# Fitting a helical minibinder to a homing endonuclease

The surface this binder covers is made of beta strands, their connecting loops and a neighbouring helix rich in charged side chains. It belongs to a LAGLIDADG homing endonuclease domain-containing protein from an unclassified Gilsonvirus. The binder, 86 residues long, lays two helices against it. Every structure and binding outcome here comes from computation, and none has been measured.

Target sequence: MESIDSITAWAAGLFEGEGTVGIVNNRVTVTIQMTDKDILDRMQKNFGGYLYECKRQQEHHKMSWKWVISDSSGAIEFLNKIYPLLGERRRARVDEARGAFAGHRNEKMKRRIAEVKQLREDGLTHQAIADKLSLNRTYVSHILRGRYG

Starting binder: HSERERRRRELDEALNIIDRLLDEAVDLFKALMKEVDELKERFAGSSKEIRDGIADLGYAVYKFHESLKKALDKLYSAVKRELAKV

This is the structural model for those sequences.
């Protein structure tokens, strides 16, 4: 196995024990919730994401902290880094997340294609469609000449 | 020109709007938390009252983000169910 840096190995172990992969409508998030702020500070410093205090999580006494990556592409990027070091159960969850992420991209692609076709039926030129949707004109022309979605 | 076809297009457009709102919600969360982190850094040596206020702000930003996502996900799921009936 090629060398994996010690921070990534540490993060994989931490995530194996404390991490959560969330999947809702094919959007992916990762979270870790712990009372140990310094551990989560290290996660944020090395892998990005956001850290906040969870005061309402506990009724009165225990303060905890949550580290979160809320965007799907960022969450998948992190999961890909630690994937080789995870146990079988957690790797299966990451595989689910990868499938959800790909599925979401495919759904957006299909809706984008339908949108382009509808605007063409409405009479817009290829360039006008590209301008309206902030797309490359060649990409618009490819959609309209080729694939139906 | 069936009524079914028009309804399908309307529901697809709704999904596009909600999906853009979900993307914008994530972008807003990132932008707001970046400013909260800047405040934390600038006021790290300040009074406890100020530091606690900034922590409260971070929590409020997170709660807003979670509430907005929950509402948008719920609406997305409802539109998907309506689309399945078409």
């Amino acid at each position: 196995m090629e060398s994996i840096d010690s921070i990534t190995a540490w993060a994989a172990g931490l995530f194996e024990g404390e991490g959560t992969v969330g999947i809702v409508n094919n959007r992916v998030t990762v979270t870790i919730q712990m009372t140990d702020k310094d551990i989560l500070d290290r996660m944020q410093k090395n892998f990005g994401g956001y850290l906040y205090e969870c005061k309402r999580q506990q009724e009165h006494h225990k303060m905890s902290w949550k580290w979160v990556i809320s965007d799907s592409s960022g969450a998948i990027e992190f999961l890909n880094k630690i994937y080789p070091l995870l146990g079988e159960r957690r790797r299966a969850r990451v595989d689910e997340a990868r499938g959800a992420f790909a599925g979401h991209r495919n759904e957006k692609m299909k809706r984008r294609i339908a949108e382009v076709k509808q605007l063409r039926e409405d009479g817009l030129t290829h360039q006008a469609i590209a301008d309206k949707l902030s797309l490359n004109r060649t990409y618009v022309s490819h959609i309209l000449r080729g694939r139906y979605g | 020109h069936s009524e079914r076809e028009r309804r399908r297009r309307e529901l697809d457009e709704a999904l596009n709007i909600i999906d853009r709102l979900l993307d914008e919600a994530v972008d807003l969360f990132k932008a707001l938390m970046k400013e909260v982190d800047e405040l934390k850094e600038r006021f790290a040596g300040s009074s406890k009252e100020i530091r606690d206020g900034i922590a409260d702000l971070g929590y409020a930003v997170y709660k807003f983000h979670e509430s907005l996502k929950k509402a948008l996900d719920k609406l997305y799921s409802a539109v998907k169910r309506e689309l399945a009936k078409v």

Each candidate mutates the running best, initially the starting binder, and is compared with it.

## The target's Asn25 loop and Arg111 helix

The first candidate, p.Asp73Asn, is predicted to be beneficial and becomes the running best. On the binder's second helix, Asp73 rests against target Val24 and makes a backbone hydrogen bond with target Asn25. Asparagine keeps both and adds another hydrogen bond to Asn25, plausibly because an amide can donate hydrogen bonds where a carboxylate only accepts them.

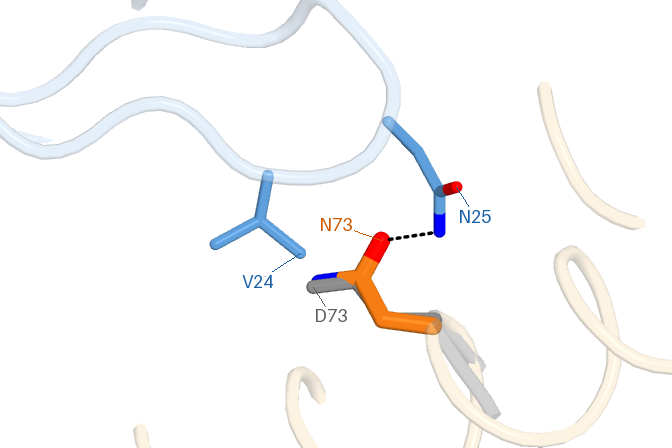
The p.Asp73Asn site beside target Val24 and Asn25, with the old side chain in gray, the new one in orange and target residues in blue. Throughout, dashed lines are the polar contacts of just the one model drawn; the text counts only contacts that most of the models share.

With p.Asp12Asn + p.Tyr62Met, predicted affinity increases, and both mutations carry forward. On the first helix, Asn12 settles against target Arg111, which aspartate only grazed. On the second, Met62 keeps the contact with target Tyr52 but trades tyrosine's packing and hydrogen bond with target Lys66 for hydrophobic contact with target Val68. Binder Glu66 also gains a hydrogen bond to Tyr52. Either mutation could be responsible.

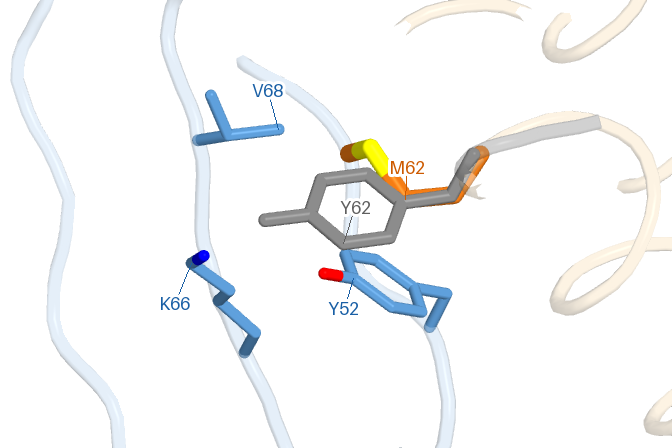
The p.Tyr62Met site with target Tyr52, Lys66 and Val68.

Next, p.Asn16Asp is predicted to be neutral, so the running best stands. Binder Asn16 hydrogen-bonds to target Arg111 and Glu115. Aspartate forms a salt bridge with the arginine but puts negative charge near the glutamate, and these effects may cancel.

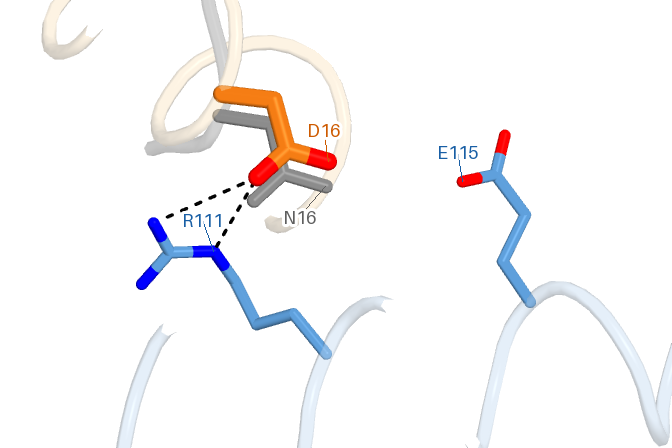
The p.Asn16Asp site with target Arg111 and Glu115.

The modelled interaction gets weaker with p.Asn73Asp, which is not kept. Restoring aspartate removes the added hydrogen bond to target Asn25, supporting the case for an amide here. Distant contacts also disappear, including binder Asp37's hydrogen bond to target Gln44.

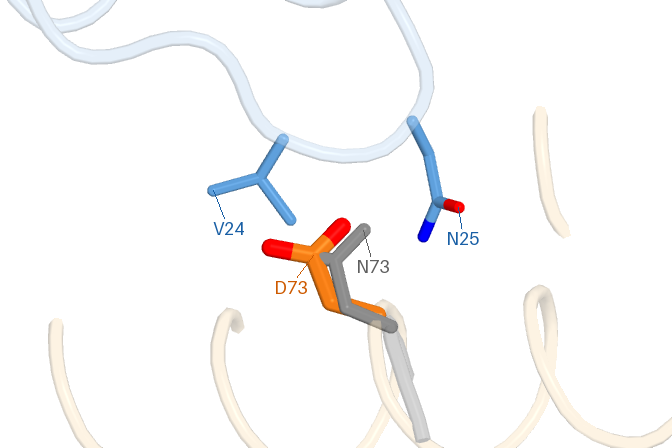
The p.Asn73Asp site with target Val24 and Asn25.

The combination p.Lys30Glu + p.Met62Phe + p.Asn73Glu + p.Tyr76Asn is predicted to be deleterious. Reversing the charge at binder position 30 breaks a salt bridge to target Asp71. Phe62 touches target Lys66 instead of Val68, and Glu73 lacks the amide's hydrogen bond to target Asn25, while Asn76 touches that residue as tyrosine did. The blame cannot be divided.

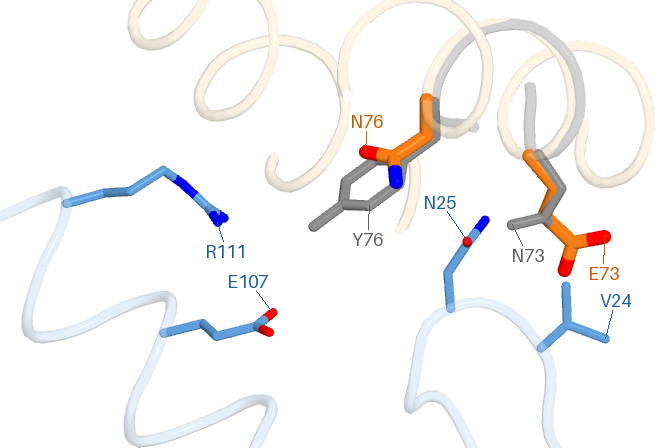
The p.Asn73Glu and p.Tyr76Asn sites with target Val24, Asn25, Glu107 and Arg111.

## Around the edges of the interface

For p.Ala78Glu, predicted affinity is essentially unchanged, and the running best stays. Neither side chain at this second-helix position makes lasting contact with the target.

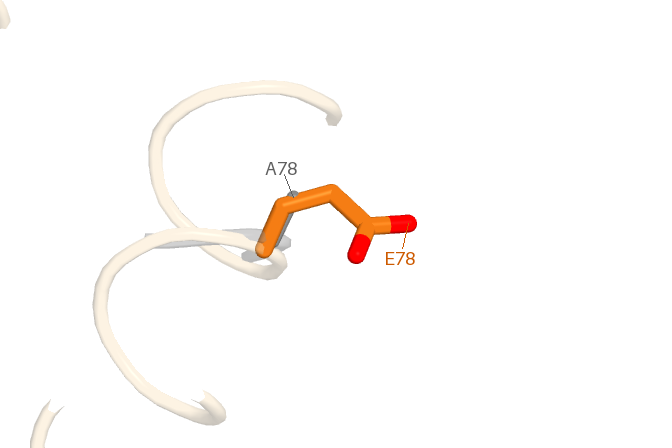
The p.Ala78Glu site, with no target residue close enough to draw.

The candidate p.Asn16Asp + p.Lys34Arg + p.Ala55Ser + p.Met62Tyr is predicted to be neutral and is set aside. Asp16 repeats its electrostatic compromise, and Arg34 only brushes target Tyr50, as lysine did. Binder Ser55 gains a hydrogen bond to target Glu53. Tyr62 hydrogen-bonds to target Tyr52 and Lys66, but the contact with target Val68 goes, as does binder Glu66's bond to Tyr52. Gains and losses may balance.

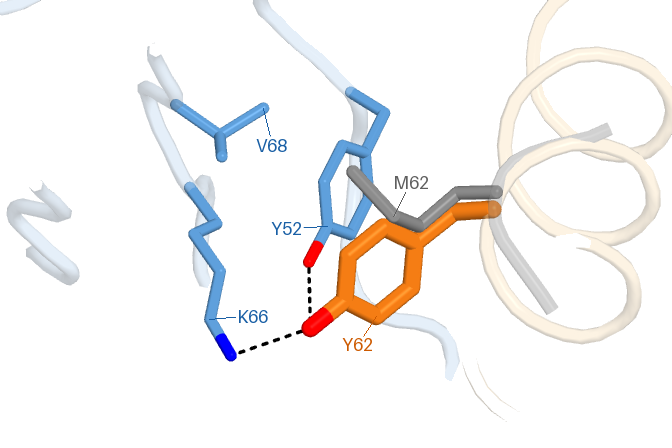
The p.Met62Tyr site with target Tyr52, Lys66 and Val68.

Pairing p.Asn16Asp + p.Asp37Glu leaves the modelled interaction about as strong, and neither is adopted. Asp16 again sits between opposite charges. The longer Glu37 loses the hydrogen bond to target Gln44, and binder Lys40 loses its bond to the backbone of target Leu51, suggesting that this edge tolerates some loosening.

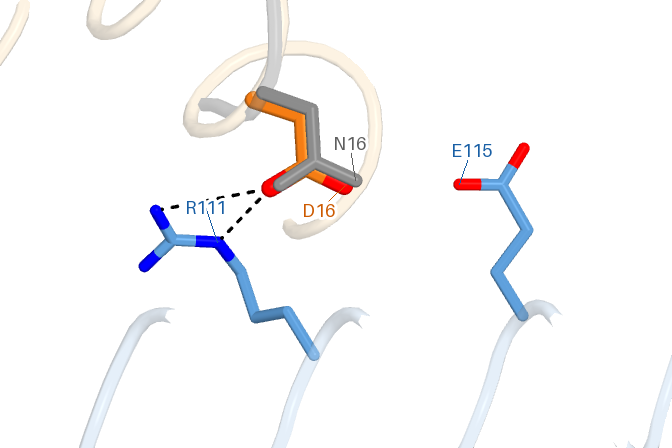
The p.Asn16Asp site between target Arg111 and Glu115.

## Along the binder's second helix

Predicted affinity decreases sharply with p.Asn12Tyr + p.Val26Arg + p.His65Gln + p.Asn73Leu. The original residues touch target Arg111, Asp71, Ser70 and the Asn25 loop, respectively. The mutated binder cannot be placed reliably on the target, so there are no new contacts to interpret.

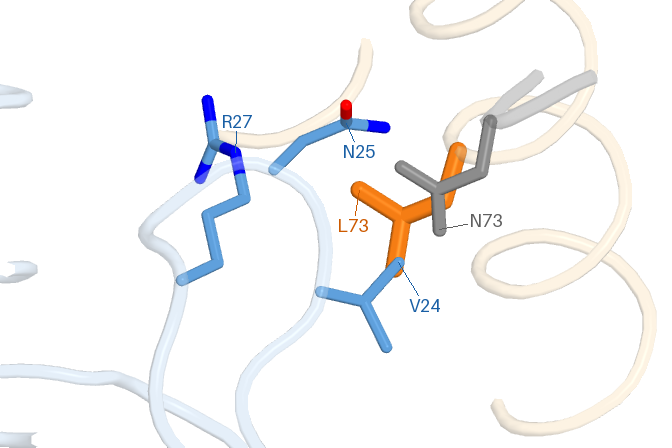
The p.Asn73Leu site with target Val24, Asn25 and Arg27.

On its own, p.Asn73Leu is predicted to be strongly deleterious. Leucine lies against target Val24 and Asn25 and keeps the backbone hydrogen bond, but its hydrocarbon side chain cannot replace the amide's bond. Size alone seems insufficient beside this polar loop, and this mutation could account for much of the previous result.

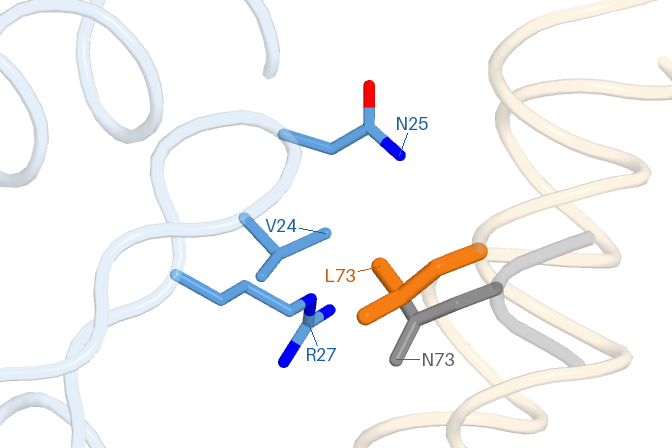
Leucine from p.Asn73Leu near target Val24, Asn25 and Arg27.

Introducing p.Glu66Val + p.Lys80Glu makes the modelled interaction weaker. Valine gives up binder Glu66's hydrogen bond to target Tyr52 and its salt bridge to target Lys66. At binder position 80, a salt bridge with target Glu107 becomes a meeting of like charges. Both changes plausibly hurt, despite a new bridge from binder Arg20 to target Glu115.

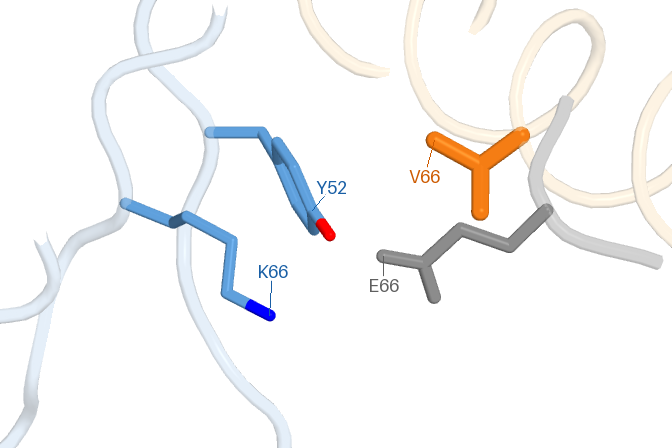
The p.Glu66Val site with target Tyr52 and Lys66.

## The target's strands, at Arg27 and Tyr50 to Cys54

The set p.Leu22Phe + p.Phe29Met + p.Lys40His + p.Ala55Ser is predicted to be beneficial, and all four mutations enter the running best. Binder Ser55 hydrogen-bonds to target Glu53 and Lys55, where alanine offered little. Phe22 takes over leucine's contact with target Arg27, whose guanidinium group can suit an aromatic ring.

There are losses too. Met29 keeps target Tyr50 but releases Val68 and Ser70, His40 drops the bond to target Leu51, and binder Asp23 loses its salt bridges to target Arg27 and Lys108. Ser55 also appeared in a neutral candidate, and no single mutation can take the credit.

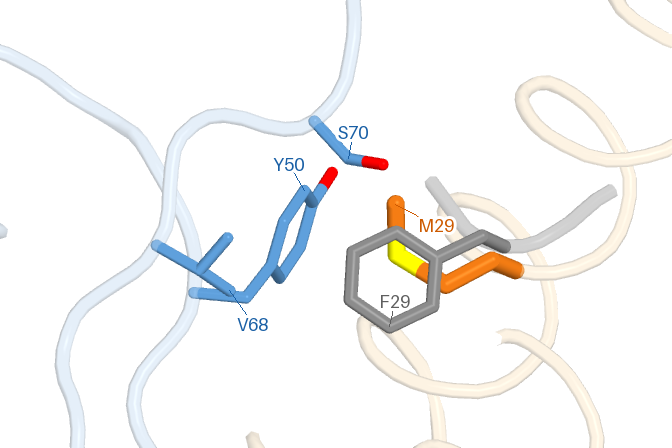
The p.Phe29Met site with target Tyr50, Val68 and Ser70.

With p.Tyr59Arg, predicted affinity decreases. Binder Tyr59 lies across target Tyr52, Cys54 and Lys55. Arginine instead forms a salt bridge with target Glu53, and binder Ser55 loses its hydrogen bond to that glutamate. The new charge pair apparently cannot replace the ring's broad packing.

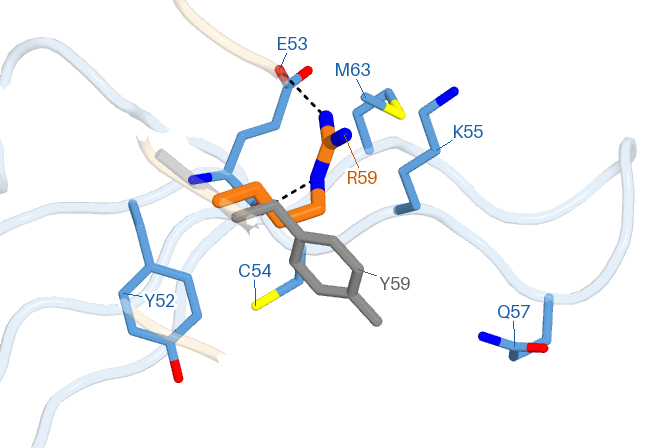
The p.Tyr59Arg site with target Tyr52, Glu53, Cys54 and Lys55.

Then comes p.Phe22Glu, which is predicted to be deleterious. Glutamate still touches target Arg27 but forms no salt bridge, and binder Asn73 loses a hydrogen bond to target Asn25. A nonpolar surface may suit this spot better than a charge.

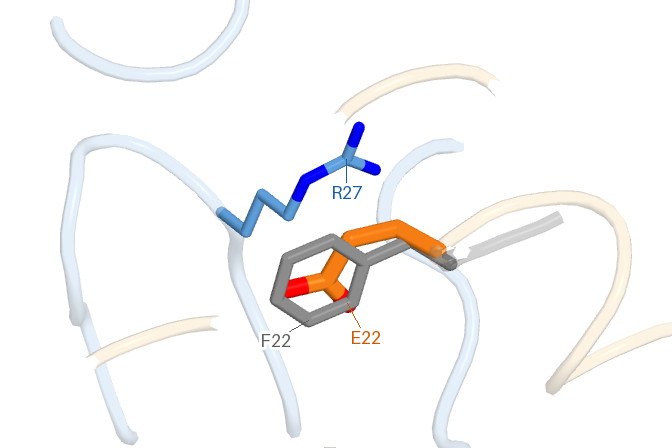
The p.Phe22Glu site with target Arg27.

The modelled interaction gets much weaker with p.Arg9Met + p.Phe22Glu + p.Lys30Arg + p.Met33Arg. Met9 retains the contact with target Gln118, and Glu22 now does form a salt bridge with target Arg27. Arg30 keeps the bridge to target Asp71 but leaves target Tyr50, while Arg33 brings charge to methionine's former place against that ring. Binder Tyr59 also loses target Tyr52. Disturbed packing on the tyrosines may contribute.

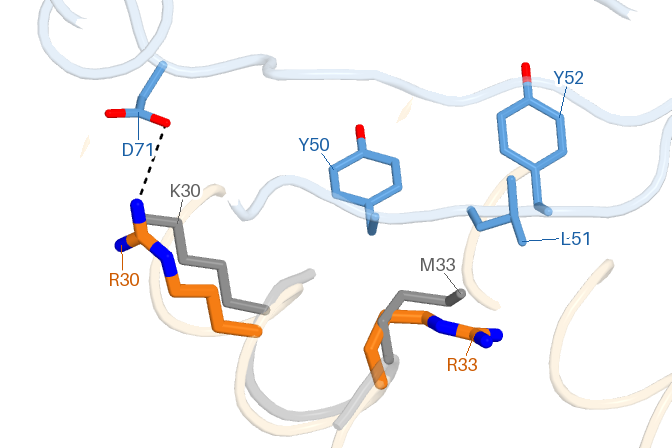
The p.Lys30Arg and p.Met33Arg sites with target Tyr50, Leu51, Tyr52 and Asp71.

For p.Asn12Glu + p.Phe22Leu + p.Val36Ile + p.Met62Phe, predicted affinity decreases steeply. Binder positions 12, 22 and 62 still touch target Arg111, Arg27 and Tyr52, respectively, and position 36 remains out of contact. Binder Asp23 regains its salt bridges, while Ser55 loses target Glu53 and Tyr59 loses target Tyr52. These shifts do not clearly explain so large a drop.

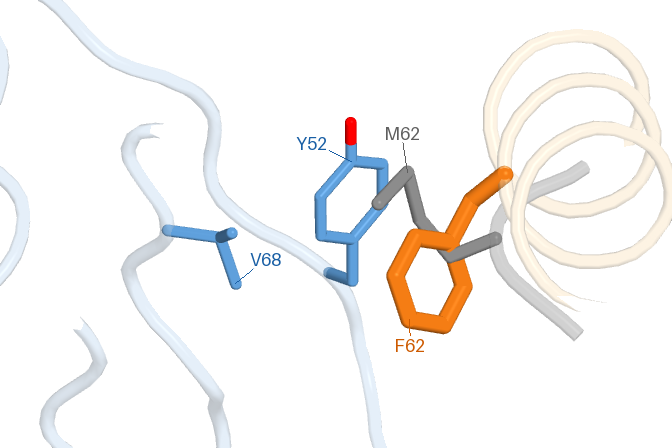
The p.Met62Phe site with target Tyr52 and Val68.

Under p.Ser55Ala + p.Asn73Glu, the modelled interaction gets weaker. Alanine has no hydroxyl to bond with target Glu53 and Lys55, and glutamate again lacks the amide's bond to target Asn25. Either loss could matter.

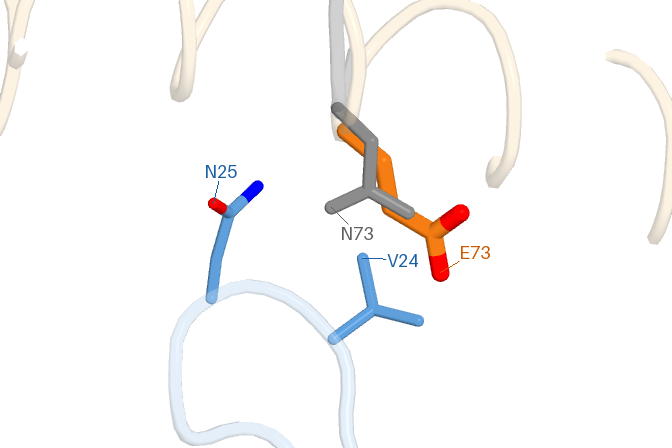
The p.Asn73Glu site with target Val24 and Asn25.

## The whole interface

The overall best carries p.Asp12Asn + p.Leu22Phe + p.Phe29Met + p.Lys40His + p.Ala55Ser + p.Tyr62Met + p.Asp73Asn. Its predicted affinity is far higher than the starting binder's, and its interface is modelled with confidence.

Final binder: HSERERRRRELNEALNIIDRLFDEAVDLMKALMKEVDELHERFAGSSKEIRDGISDLGYAVMKFHESLKKALNKLYSAVKRELAKV

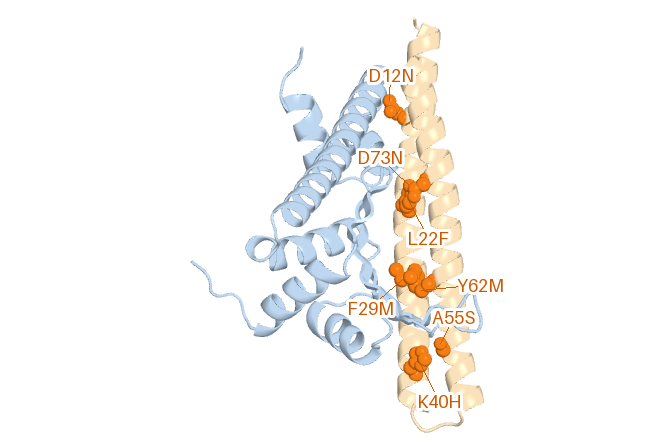
The final complex, with the target in pale blue, the binder in pale orange and side chains that differ from the start as orange spheres.

The predictions most clearly favor an amide at binder position 73, hydrogen-bonding to target Asn25. Single mutations also support tyrosine over arginine at 59, against the target's Tyr52 to Lys55 stretch, and phenylalanine over glutamate at 22, against target Arg27.

Combined mutations more tentatively favor a neutral amide at 12 beside target Arg111, a small hydroxyl at 55 for target Glu53, and methionines at 29, 33 and 62 on target Tyr50 and Tyr52. Binder Lys30 complements target Asp71, while Asp19, never varied, forms salt bridges with target Arg27 and Arg111. Positions 16 and 78 tolerate an acid without predicted gain.

The predictions argue against leucine or an acid at 73 and, less firmly, against acids facing target Asp71 or Glu107. On this surface, they favor preserving packing and hydrogen bonds over trading them for a new salt bridge.